The target is the HIN-200 domain of mouse AIM2, an interferon-inducible sensor of cytosolic DNA. Its site combines aromatic side chains on strands with a neighbouring helix and loops that carry both charged and nonpolar residues.

Target sequence: MVAEQEAIREDLQKDPLVVTVLKAINPFECETQEGRQEIFHATVATETDFFFVKVLNAQFKDKFIPKRTIKISNYLWHSNFMEVTSSSVVVDVESNHEVPNNVVKRARETPRISKLKIQPCGTIVNGLFKVQKITEEKDRVLYGIHDKTGTMEVLVLGNPSKTKCEEGDKIRLTFFEVSKNGVKIQLKSGPCSFFKVI

Starting nanobody: QVQLVESGGGMVQPGGSLRLSCAASGFTFFRYAMSWVRRAPGKGPEWVSVILGFSGYASYADSVEGRFTISRDNAKNTLYLQMNSLKPEDTALYYCARNPLSLPGEFDYWGQGTQVTVSS

Backbone model:
Amino acid sequence: MVAEQEAIREDLQKDPLVVTVLKAINPFECETQEGRQEIFHATVATETDFFFVKVLNAQFKDKFIPKRTIKISNYLWHSNFMEVTSSSVVVDVESNHEVPNNVVKRARETPRISKLKIQPCGTIVNGLFKVQKITEEKDRVLYGIHDKTGTMEVLVLGNPSKTKCEEGDKIRLTFFEVSKNGVKIQLKSGPCSFFKVI
Amino acid sequence: QVQLVESGGGMVQPGGSLRLSCAASGFTFFRYAMSWVRRAPGKGPEWVSVILGFSGYASYADSVEGRFTISRDNAKNTLYLQMNSLKPEDTALYYCARNPLSLPGEFDYWGQGTQVTVSS
């Protein structure tokens, strides 16, 4: 009786998914729902597509090696990304899993700004963007990014004192989120976003 | 074998309403964002709306915002477009399209389309 009133975890996926690792960044600290911990972001592919992975257990880094094929189970699926937790199972797969070149190429491309502007709020975005304007405020920095299709703002919450970015630099973003500020669509940092000046 | 089959099109007077449906099969529906795209006579494809698979958040083209509502039923693998306050410029062939898991990206599968005609 009582157990049937608990929320069903529809986002929990027990069926395994076999993927090939395309990229994994070095672990970094962020505040998660389970407290401060080291996490990392990865990009993985199937035979037809790629997607982003937030890995909430840095000890899985030795499984997320580029070109390796792994089997992941007990993961969460969110809007457009997978979340691997400490309870997830990640194992090596001995068979090669070749990823078509067109999938690898798409995974390396940065989305066009015009396409970002039509995404629903909550869409997770990774990419390398050119900076044309920087506005520093007490508790945030606004980066004006641009490409051939338009311009957009990237809002990075937090104290800007350690960031050394100039107009003309590029910034690499992982796990930024599409967000609305009034009528404007922008990218916004969350607690586990990663930001690096290139 | 991904299949997307649209239905619900027809003729309607300006100011009227229609509800389009898209039956999806051959893939794990709730993982994928889904879009409606339309093609008016003599014009190229125009994106209309997108809805995320799990959260249900949606986005709309400026030309339809406030008049159209995208929705989905993940238990029935069906995408919907409720079209209200229809105008002659909404006349088009409407396609159901699947977004890749890697948003944003090019649509990877399309249906055959269902015709909507708005005329007095």
């Amino acid at each position: 009786m009582v157990a049937e009133q608990e929320a069903i975890r529809e986002d929990l996926q027990k069926d395994p998914l076999v993927v090939t690792v395309l990229k994994a960044i070095n672990p970094f600290e962020c505040e998660t729902q389970e407290g401060r911990q080291e996490i990392f972001h990865a990009t993985v592919a199937t035979e037809t597509d790629f997607f982003f992975v937030k890995v909430l257990n840095a000890q899985f880094k030795d499984k997320f090696i580029p070109k390796r094929t792994i089997k992941i189970s007990n993961y969460l699926w969110h809007s457009n990304f997978m979340e691997v937790t400490s309870s997830s199972v990640v194992v090596d797969v001995e068979s090669n899993h070749e990823v078509p070149n067109n999938v690898v190429k798409r995974a390396r491309e940065t989305p066009r700004i015009s396409k970002l502007k039509i995404q629903p709020c909550g869409t997770i975005v990774n990419g390398l963007f050119k900076v044309q304007k920087i506005t520093e405020e007490k508790d945030r920095v606004l980066y004006g990014i641009h490409d051939k299709t338009g311009t957009m703002e990237v809002l990075v919450l937090g104290n800007p004192s350690k960031t050394k970015c100039e107009e003309g630099d590029k910034i690499r973003l992982t796990f930024f989120e599409v967000s609305k500020n009034g009528v404007k669509i922008q990218l916004k940092s969350g607690p586990c976003s990663f930001f690096k000046v290139i | 074998q991904v299949q997307l089959v649209e239905s619900g099109g027809g003729m309607v007077q300006p100011g009227g309403s229609l509800r389009l449906s898209c039956a999806a099969s051959g893939f794990t529906f709730f993982r994928y964002a889904m879009s409606w795209v339309r093609r008016a006579p003599g014009k190229g494809p125009e994106w209309v709306s997108v809805i995320l698979g799990f959260s249900g958040y949606a986005s709309y083209a400026d030309s339809v915002e406030g008049r159209f509502t995208i929705s989905r039923d993940n238990a029935k693998n069906t995408l919907y477009l409720q079209m209200n306050s229809l105008k002659p410029e909404d006349t088009a062939l409407y396609y159901c399209a699947r977004n890749p898991l890697s948003l944003p990206g090019e649509f990877d599968y399309w249906g055959q389309g269902t015709q909507v005609t708005v005329s007095s």

Both chains are numbered sequentially, without an antibody numbering scheme. Structures and binding effects alike are computed rather than measured, and may be mistaken. Each design makes swaps in the parent sequence, the best nanobody so far, and is compared with it.

## Design 1: Phe54Asn

Q: Could Phe54Asn in CDR2 weaken the interaction with the target?

A: Unlikely; it is predicted to strengthen it. The phenyl ring lay against the target's acidic Glu10 and Asp11, whereas asparagine hydrogen-bonds to the backbone of target Trp77. A small amide may suit this polar edge better than a bulky ring, although CDR3 gives up some packing. This becomes the parent sequence.

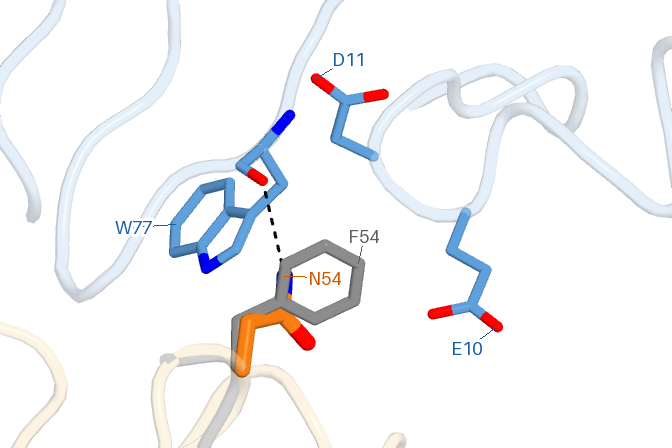
Phe54Asn with target Glu10, Asp11 and Trp77; the old side chain is gray, the new one orange and the target's residues blue. Each close-up shows one of several predicted models, with close polar atoms joined by dashes; the text goes by what most predictions agree on, which may be fewer bonds.

## Design 2: Ser102Asn

Q: Does Ser102Asn in CDR3 hurt or help binding?

A: It is predicted to hurt. Asparagine keeps serine's contacts with target Phe50 and Phe52 and adds hydrogen bonds to target Asn80. However, binder Arg31, Asn54 and Leu101 each lose a hydrogen bond, which may outweigh the local gain. The swap is dropped.

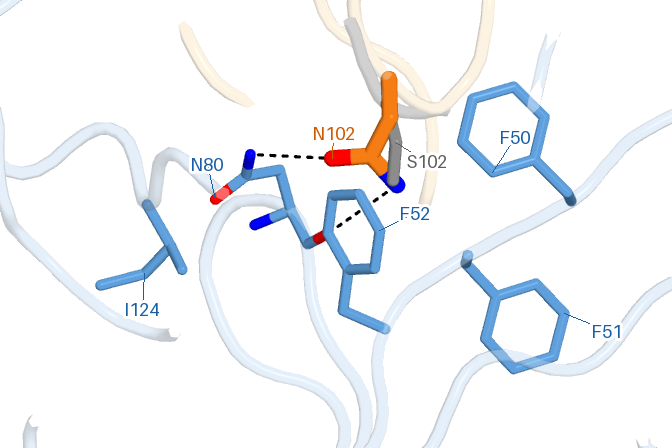
Ser102Asn with target Phe50, Phe52 and Asn80.

## Design 3: CDR2 and CDR3 together

Q: Would Val50Gln and Tyr57Leu in CDR2, with Pro100Asp and Leu101Trp in CDR3, be a step backward?

A: Yes, predicted binding worsens greatly, and the nanobody can no longer be placed reliably. Binder Val50 had rested on target Pro120, and binder Leu101 on target Asp49, Phe51 and Trp77. Added polarity or bulk could disrupt those fits, but no single swap can be blamed. None is kept.

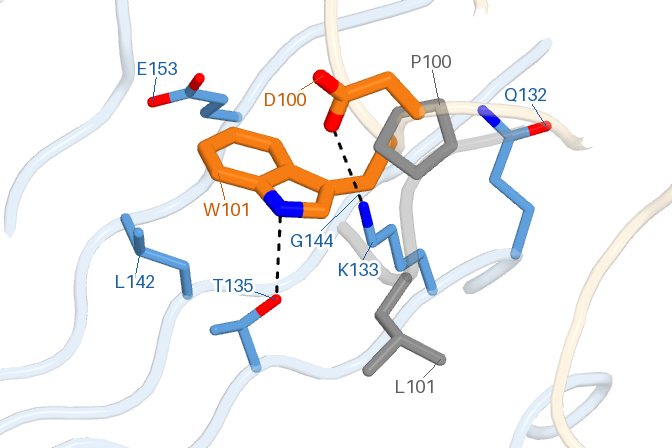
Leu101Trp and Pro100Asp near target Gln132, Lys133 and Leu142, with the old binder laid onto the new pose.

## Design 4: All three CDRs

Q: Arg31Met and Ala33Gln in CDR1, Tyr57Arg in CDR2 and Asn99Asp in CDR3: gain, loss, or wash?

A: A predicted gain. Methionine gives up arginine's hydrogen bond to target Tyr75 but nestles against target Leu17, Phe51 and Trp77, a plausible home for a flexible nonpolar chain. Binder Gln33 and Arg57 add hydrogen bonds to the target's Gln119 and Cys121 backbone, respectively, while binder Asp99 finds no lasting partner. Credit belongs to the set, and all four enter the parent sequence.

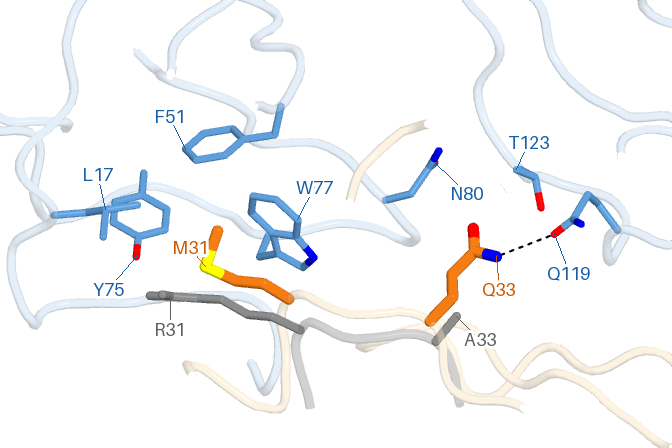
Arg31Met and Ala33Gln with target Leu17, Phe51, Trp77 and Gln119.

## Design 5: Along CDR3

Q: Could Leu101Met, Leu103Glu, Gly105Glu and Glu106Asp weaken the interaction?

A: Yes, they are expected to. The pose shifts, and binder residue 101 leaves target Asp49, Phe50 and Phe51 for target Thr123. Glutamate at binder position 103 trades leucine's packing for a salt bridge with target Arg112, while position 105 loses its backbone bond to target Lys115. Lost nonpolar contact may be the cost. All are discarded.

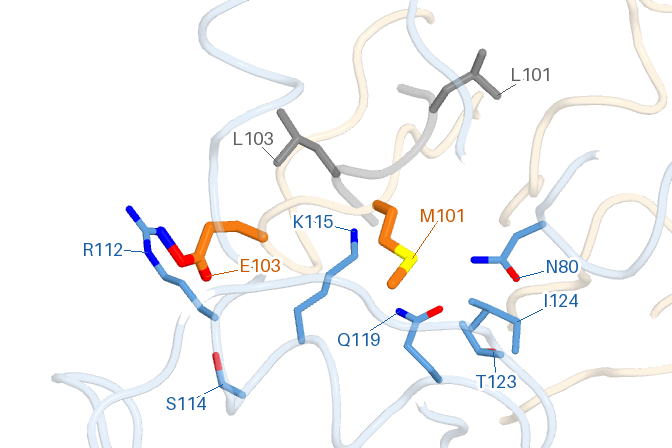
Leu101Met and Leu103Glu near target Arg112, Lys115 and Thr123, with the old binder laid onto the new pose.

## Design 6: Arg57Tyr and Asp108Lys

Q: Do Arg57Tyr in CDR2 and Asp108Lys in CDR3 hurt or help?

A: They hurt, by prediction. In a shifted pose, tyrosine touches target Ser79 but lacks arginine's bond to the target's Cys121 backbone. The charge reversal merely exchanges one possible repulsion for another: aspartate sat near target Asp49, and lysine sits near target Arg106. Neither is kept.

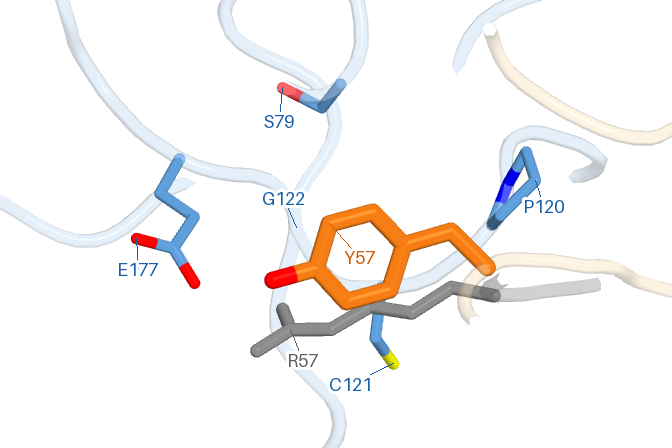
Arg57Tyr with target Ser79, Pro120 and Cys121.

## Design 7: Asn54Ile

Q: Would Asn54Ile in CDR2 be a step backward?

A: No, the prediction is more like standing still. Isoleucine cannot make the side-chain hydrogen bond to the target's Trp77 backbone and leans on target Glu10 and Asp11 instead. A new bond from binder Ser102 to the target's Asn80 backbone may compensate. The parent sequence stays.

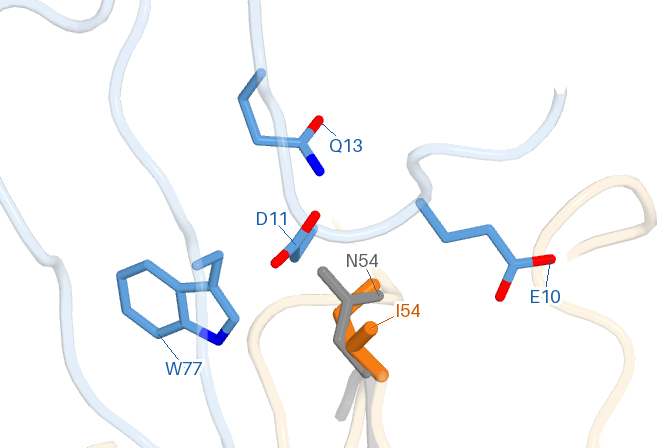
Asn54Ile with target Glu10, Asp11 and Trp77.

## Design 8: Arg98Lys and Leu101Phe

Q: A quick check on Arg98Lys and Leu101Phe in CDR3: gain, loss, or wash?

A: A predicted loss. Lysine forms a salt bridge with target Asp49, but the pose shifts. Binder residue 101 leaves the target's Asp49 to Phe51 stretch for a patch around target Pro111, Leu116 and Val125. These reasonable-looking contacts do not explain the decline. Both swaps are dropped.

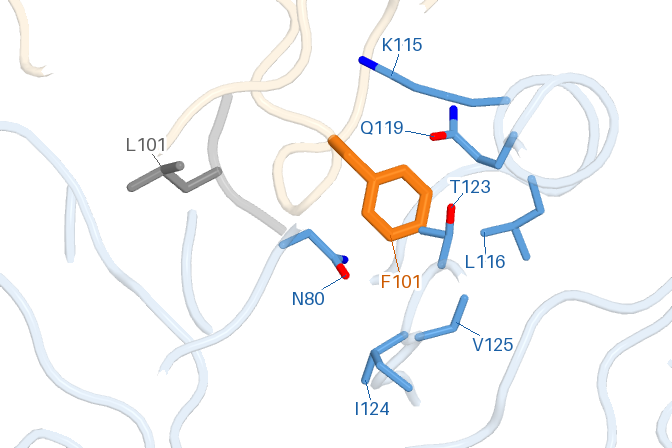
Leu101Phe near target Leu116, Gln119 and Val125, with the old binder laid onto the new pose.

## Design 9: Pro100Ser

Q: Could Pro100Ser in CDR3 weaken the interaction?

A: Unlikely; it is expected to stay similar. Proline only grazed the target, while the more flexible serine bonds through its backbone to target Lys115. Binder Arg57 and Leu101 lose contacts, perhaps cancelling the benefit. Proline stays.

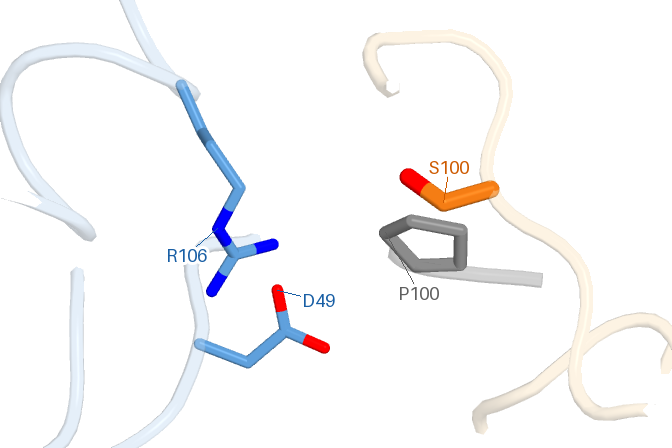
Pro100Ser with target Asp49 and Arg106.

## Design 10: Gln33Asn and Arg57Ala

Q: Do Gln33Asn in CDR1 and Arg57Ala in CDR2 hurt or help?

A: They hurt predicted binding slightly. Both side chains shorten, apparently too much to keep their hydrogen bonds to the target's Gln119 and Cys121 backbone. New contacts elsewhere may soften the loss. The longer residues stay.

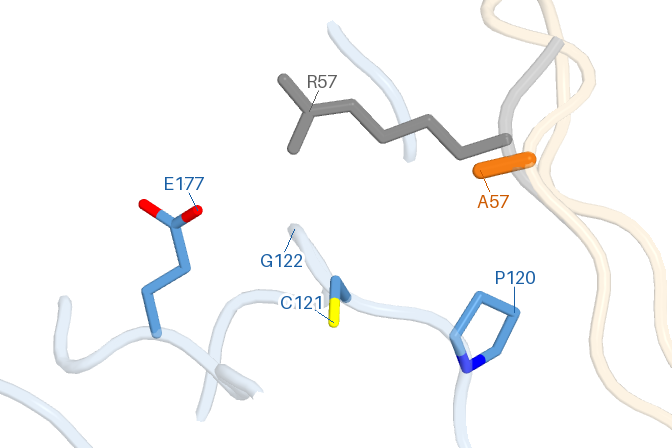
Arg57Ala with target Pro120 and Cys121.

## Design 11: Positions 31, 52, 54 and 102

Q: Would Met31Arg, Leu52Gly, Asn54Phe and Ser102Thr, spread over the three CDRs, be a step backward?

A: No, modelled binding hardly changes. Arginine regains its bond to target Tyr75, glycine loses most of leucine's packing, and phenylalanine returns to target Glu10 and Asp11. In the shifted pose, threonine meets target Pro111 instead of target Phe50 and Phe52. Gains and losses may offset each other, and nothing carries forward.

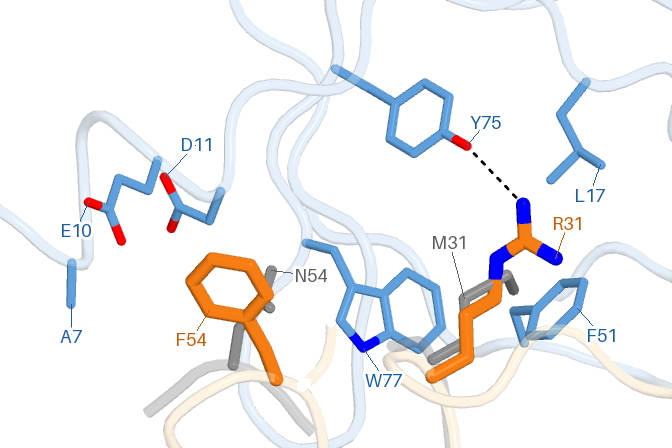
Met31Arg and Asn54Phe with target Glu10, Asp11, Tyr75 and Trp77.

## Design 12: Ser55Tyr and Ala58Tyr

Q: Ser55Tyr and Ala58Tyr in CDR2: gain, loss, or wash?

A: A computed loss. Binder Tyr55 reaches target Glu10 and Asp11 and bonds to the former's backbone, while binder Tyr58, like alanine, only brushes target Pro120. The contacts offer no clear cause. Neither swap is kept.

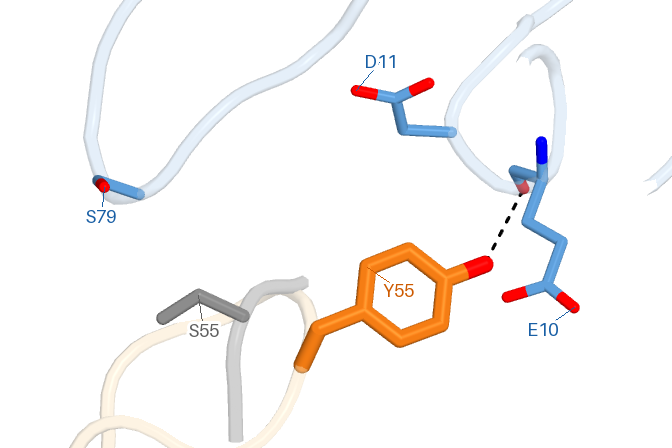
Ser55Tyr with target Glu10, Asp11 and Ser79.

## Design 13: Leu52Val

Q: Could Leu52Val in CDR2 weaken the interaction?

A: Yes, that is the prediction. Valine still touches target Ser79 and Pro120, but binder Arg57 gains hydrogen bonds while binder Leu101 loses its packing against target Asp49 and Phe51. The shorter, beta-branched side chain may seat the loops less well. Leucine stays.

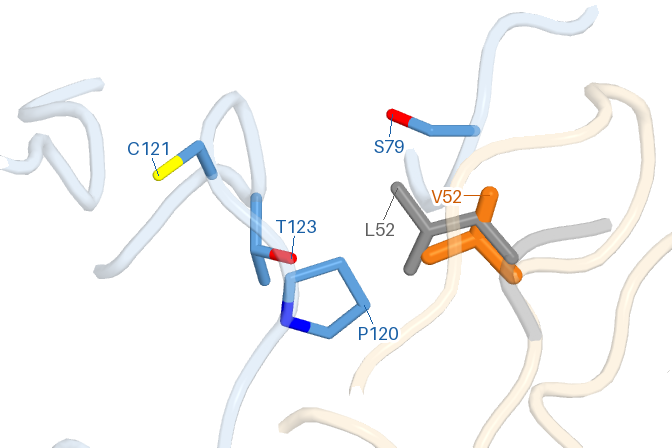
Leu52Val with target Ser79 and Pro120.

## Design 14: Val50Met and Glu106Tyr

Q: Do Val50Met in CDR2 and Glu106Tyr in CDR3 hurt or help?

A: Neither, as modelled. Methionine covers target Pro120 as valine did, suggesting that either nonpolar chain can serve. Tyrosine lies against target Arg112 and hydrogen-bonds to it, where glutamate scarcely reached the target, yet no net benefit appears. The parent sequence stays.

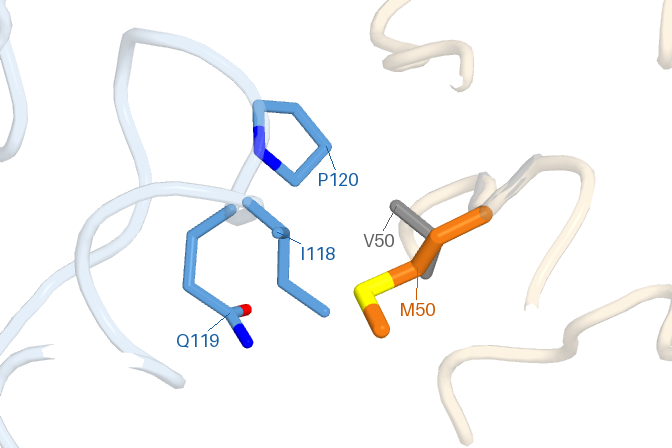
Val50Met with target Ile118, Gln119 and Pro120.

## Design 15: Asn54Ile and Ser102Tyr

Q: Would Asn54Ile in CDR2 with Ser102Tyr in CDR3 be a step backward?

A: No, a predicted step forward. Tyrosine keeps serine's contacts with target Phe50 and Phe52, extends to target Pro111 and Asn126, and hydrogen-bonds to the latter's backbone. Isoleucine rests on target Trp77 without asparagine's bond, and binder Asp99 and Pro100 engage target Lys115.

Since Asn54Ile alone was neutral, tyrosine probably drives the gain, offering a ring for a nonpolar surface and a hydroxyl for its polar rim. Both swaps enter the parent sequence.

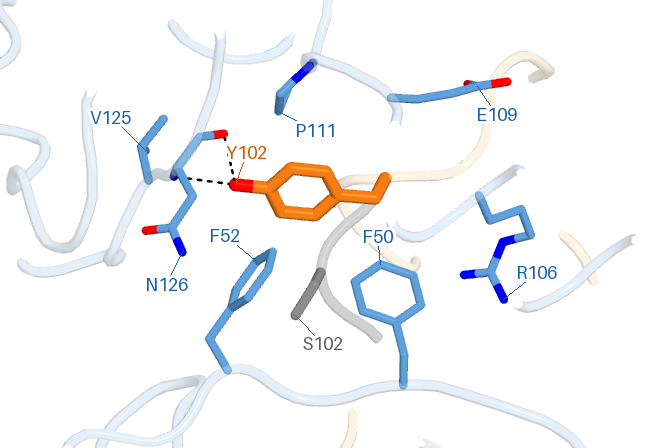
Ser102Tyr near target Phe50, Phe52, Pro111 and Asn126, with the old binder laid onto the new pose.

## Design 16: Met31Trp

Q: A quick check on Met31Trp in CDR1: gain, loss, or wash?

A: A predicted wash. Tryptophan keeps methionine's contacts with target Phe51 and Trp77, exchanging target Tyr75 for target Leu17 and Asp49. This patch seems to accept extra bulk without rewarding it. Methionine stays.

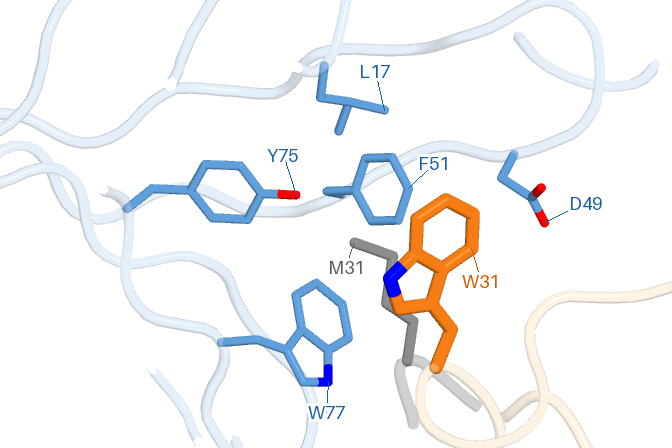
Met31Trp with target Leu17, Phe51, Tyr75 and Trp77.

## Design 17: Ser55Thr and Pro104His

Q: Could Ser55Thr in CDR2 and Pro104His in CDR3 weaken the interaction?

A: Unlikely; predicted binding stays similar. Both old residues made only glancing contact. Threonine now meets target Ser79, and histidine hydrogen-bonds to target Glu109 and Arg112, but losses at binder Met31 and Pro100 may balance this. Neither swap is kept.

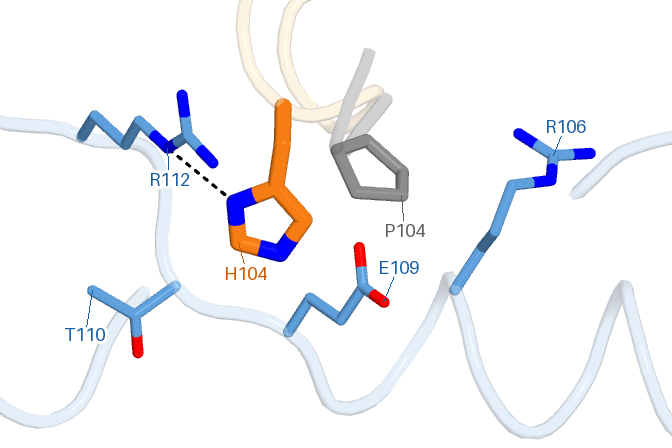
Pro104His with target Glu109 and Arg112.

## Design 18: Positions 31, 52, 57 and 102

Q: Do Met31Asp, Leu52Met, Arg57Tyr and Tyr102Ser, across the three CDRs, hurt or help?

A: They hurt predicted binding severely, leaving no dependable pose. Aspartate puts a charge where methionine met target aromatics, serine removes the ring on target Phe50 and Phe52, and the arginine that bonded to target Cys121 is gone. Any of the four swaps could contribute, and all are dropped.

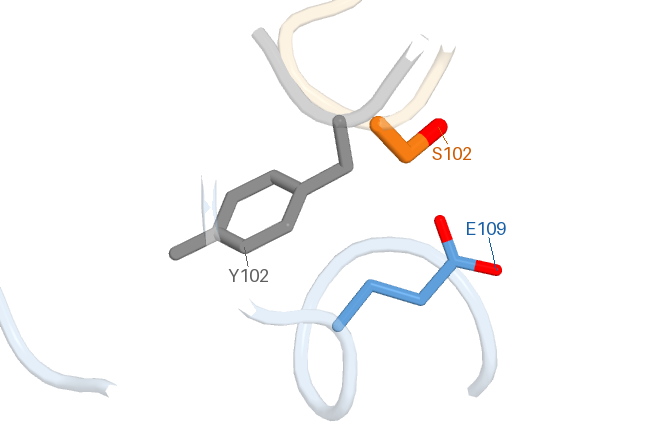
Tyr102Ser near target Glu109, with the old binder laid onto the new pose.

## What the predictions favor

Design 15 is the best overall, predicted to bind far better than the start. It carries Arg31Met, Ala33Gln, Phe54Ile, Tyr57Arg, Asn99Asp and Ser102Tyr.

Final nanobody: QVQLVESGGGMVQPGGSLRLSCAASGFTFFMYQMSWVRRAPGKGPEWVSVILGISGRASYADSVEGRFTISRDNAKNTLYLQMNSLKPEDTALYYCARDPLYLPGEFDYWGQGTQVTVSS

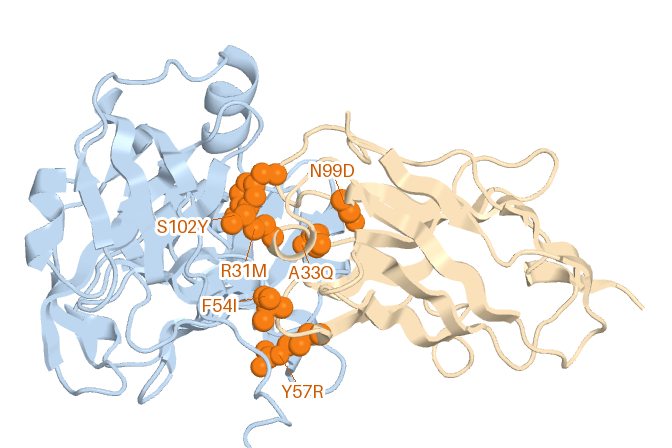
The final complex, with the target pale blue, the binder pale orange and side chains that differ from the start as orange spheres.

The predictions favor covering the target's nonpolar patches. The clearest case is tyrosine at binder position 102, against target Phe50, Phe52 and Pro111. Methionine or tryptophan at binder position 31 suits target Phe51 and Trp77. Binder Trp47, Val50 and Leu52 cover target Ile118 and Pro120, while binder Leu101 ends up by target Pro111 and Leu116. Binder position 54 accepts asparagine or isoleucine.

Around these patches, the favored design has polar groups that reach specific partners: binder Gln33 to target Gln119, binder Arg57 and Ser59 to the target backbone, binder Tyr32 to target Asp49, and binder Asp99 to target Lys115.

On the binder, the predictions argue against valine at 52 and asparagine at 102. With less certainty, because the swaps came in groups, they discourage replacing Leu101 or Arg57 and putting polar or acidic residues on nonpolar contacts, as in Met31Asp, Val50Gln and Leu103Glu. An extra hydrogen bond or salt bridge is not enough by itself to improve predicted binding, so weigh each against the contacts it displaces.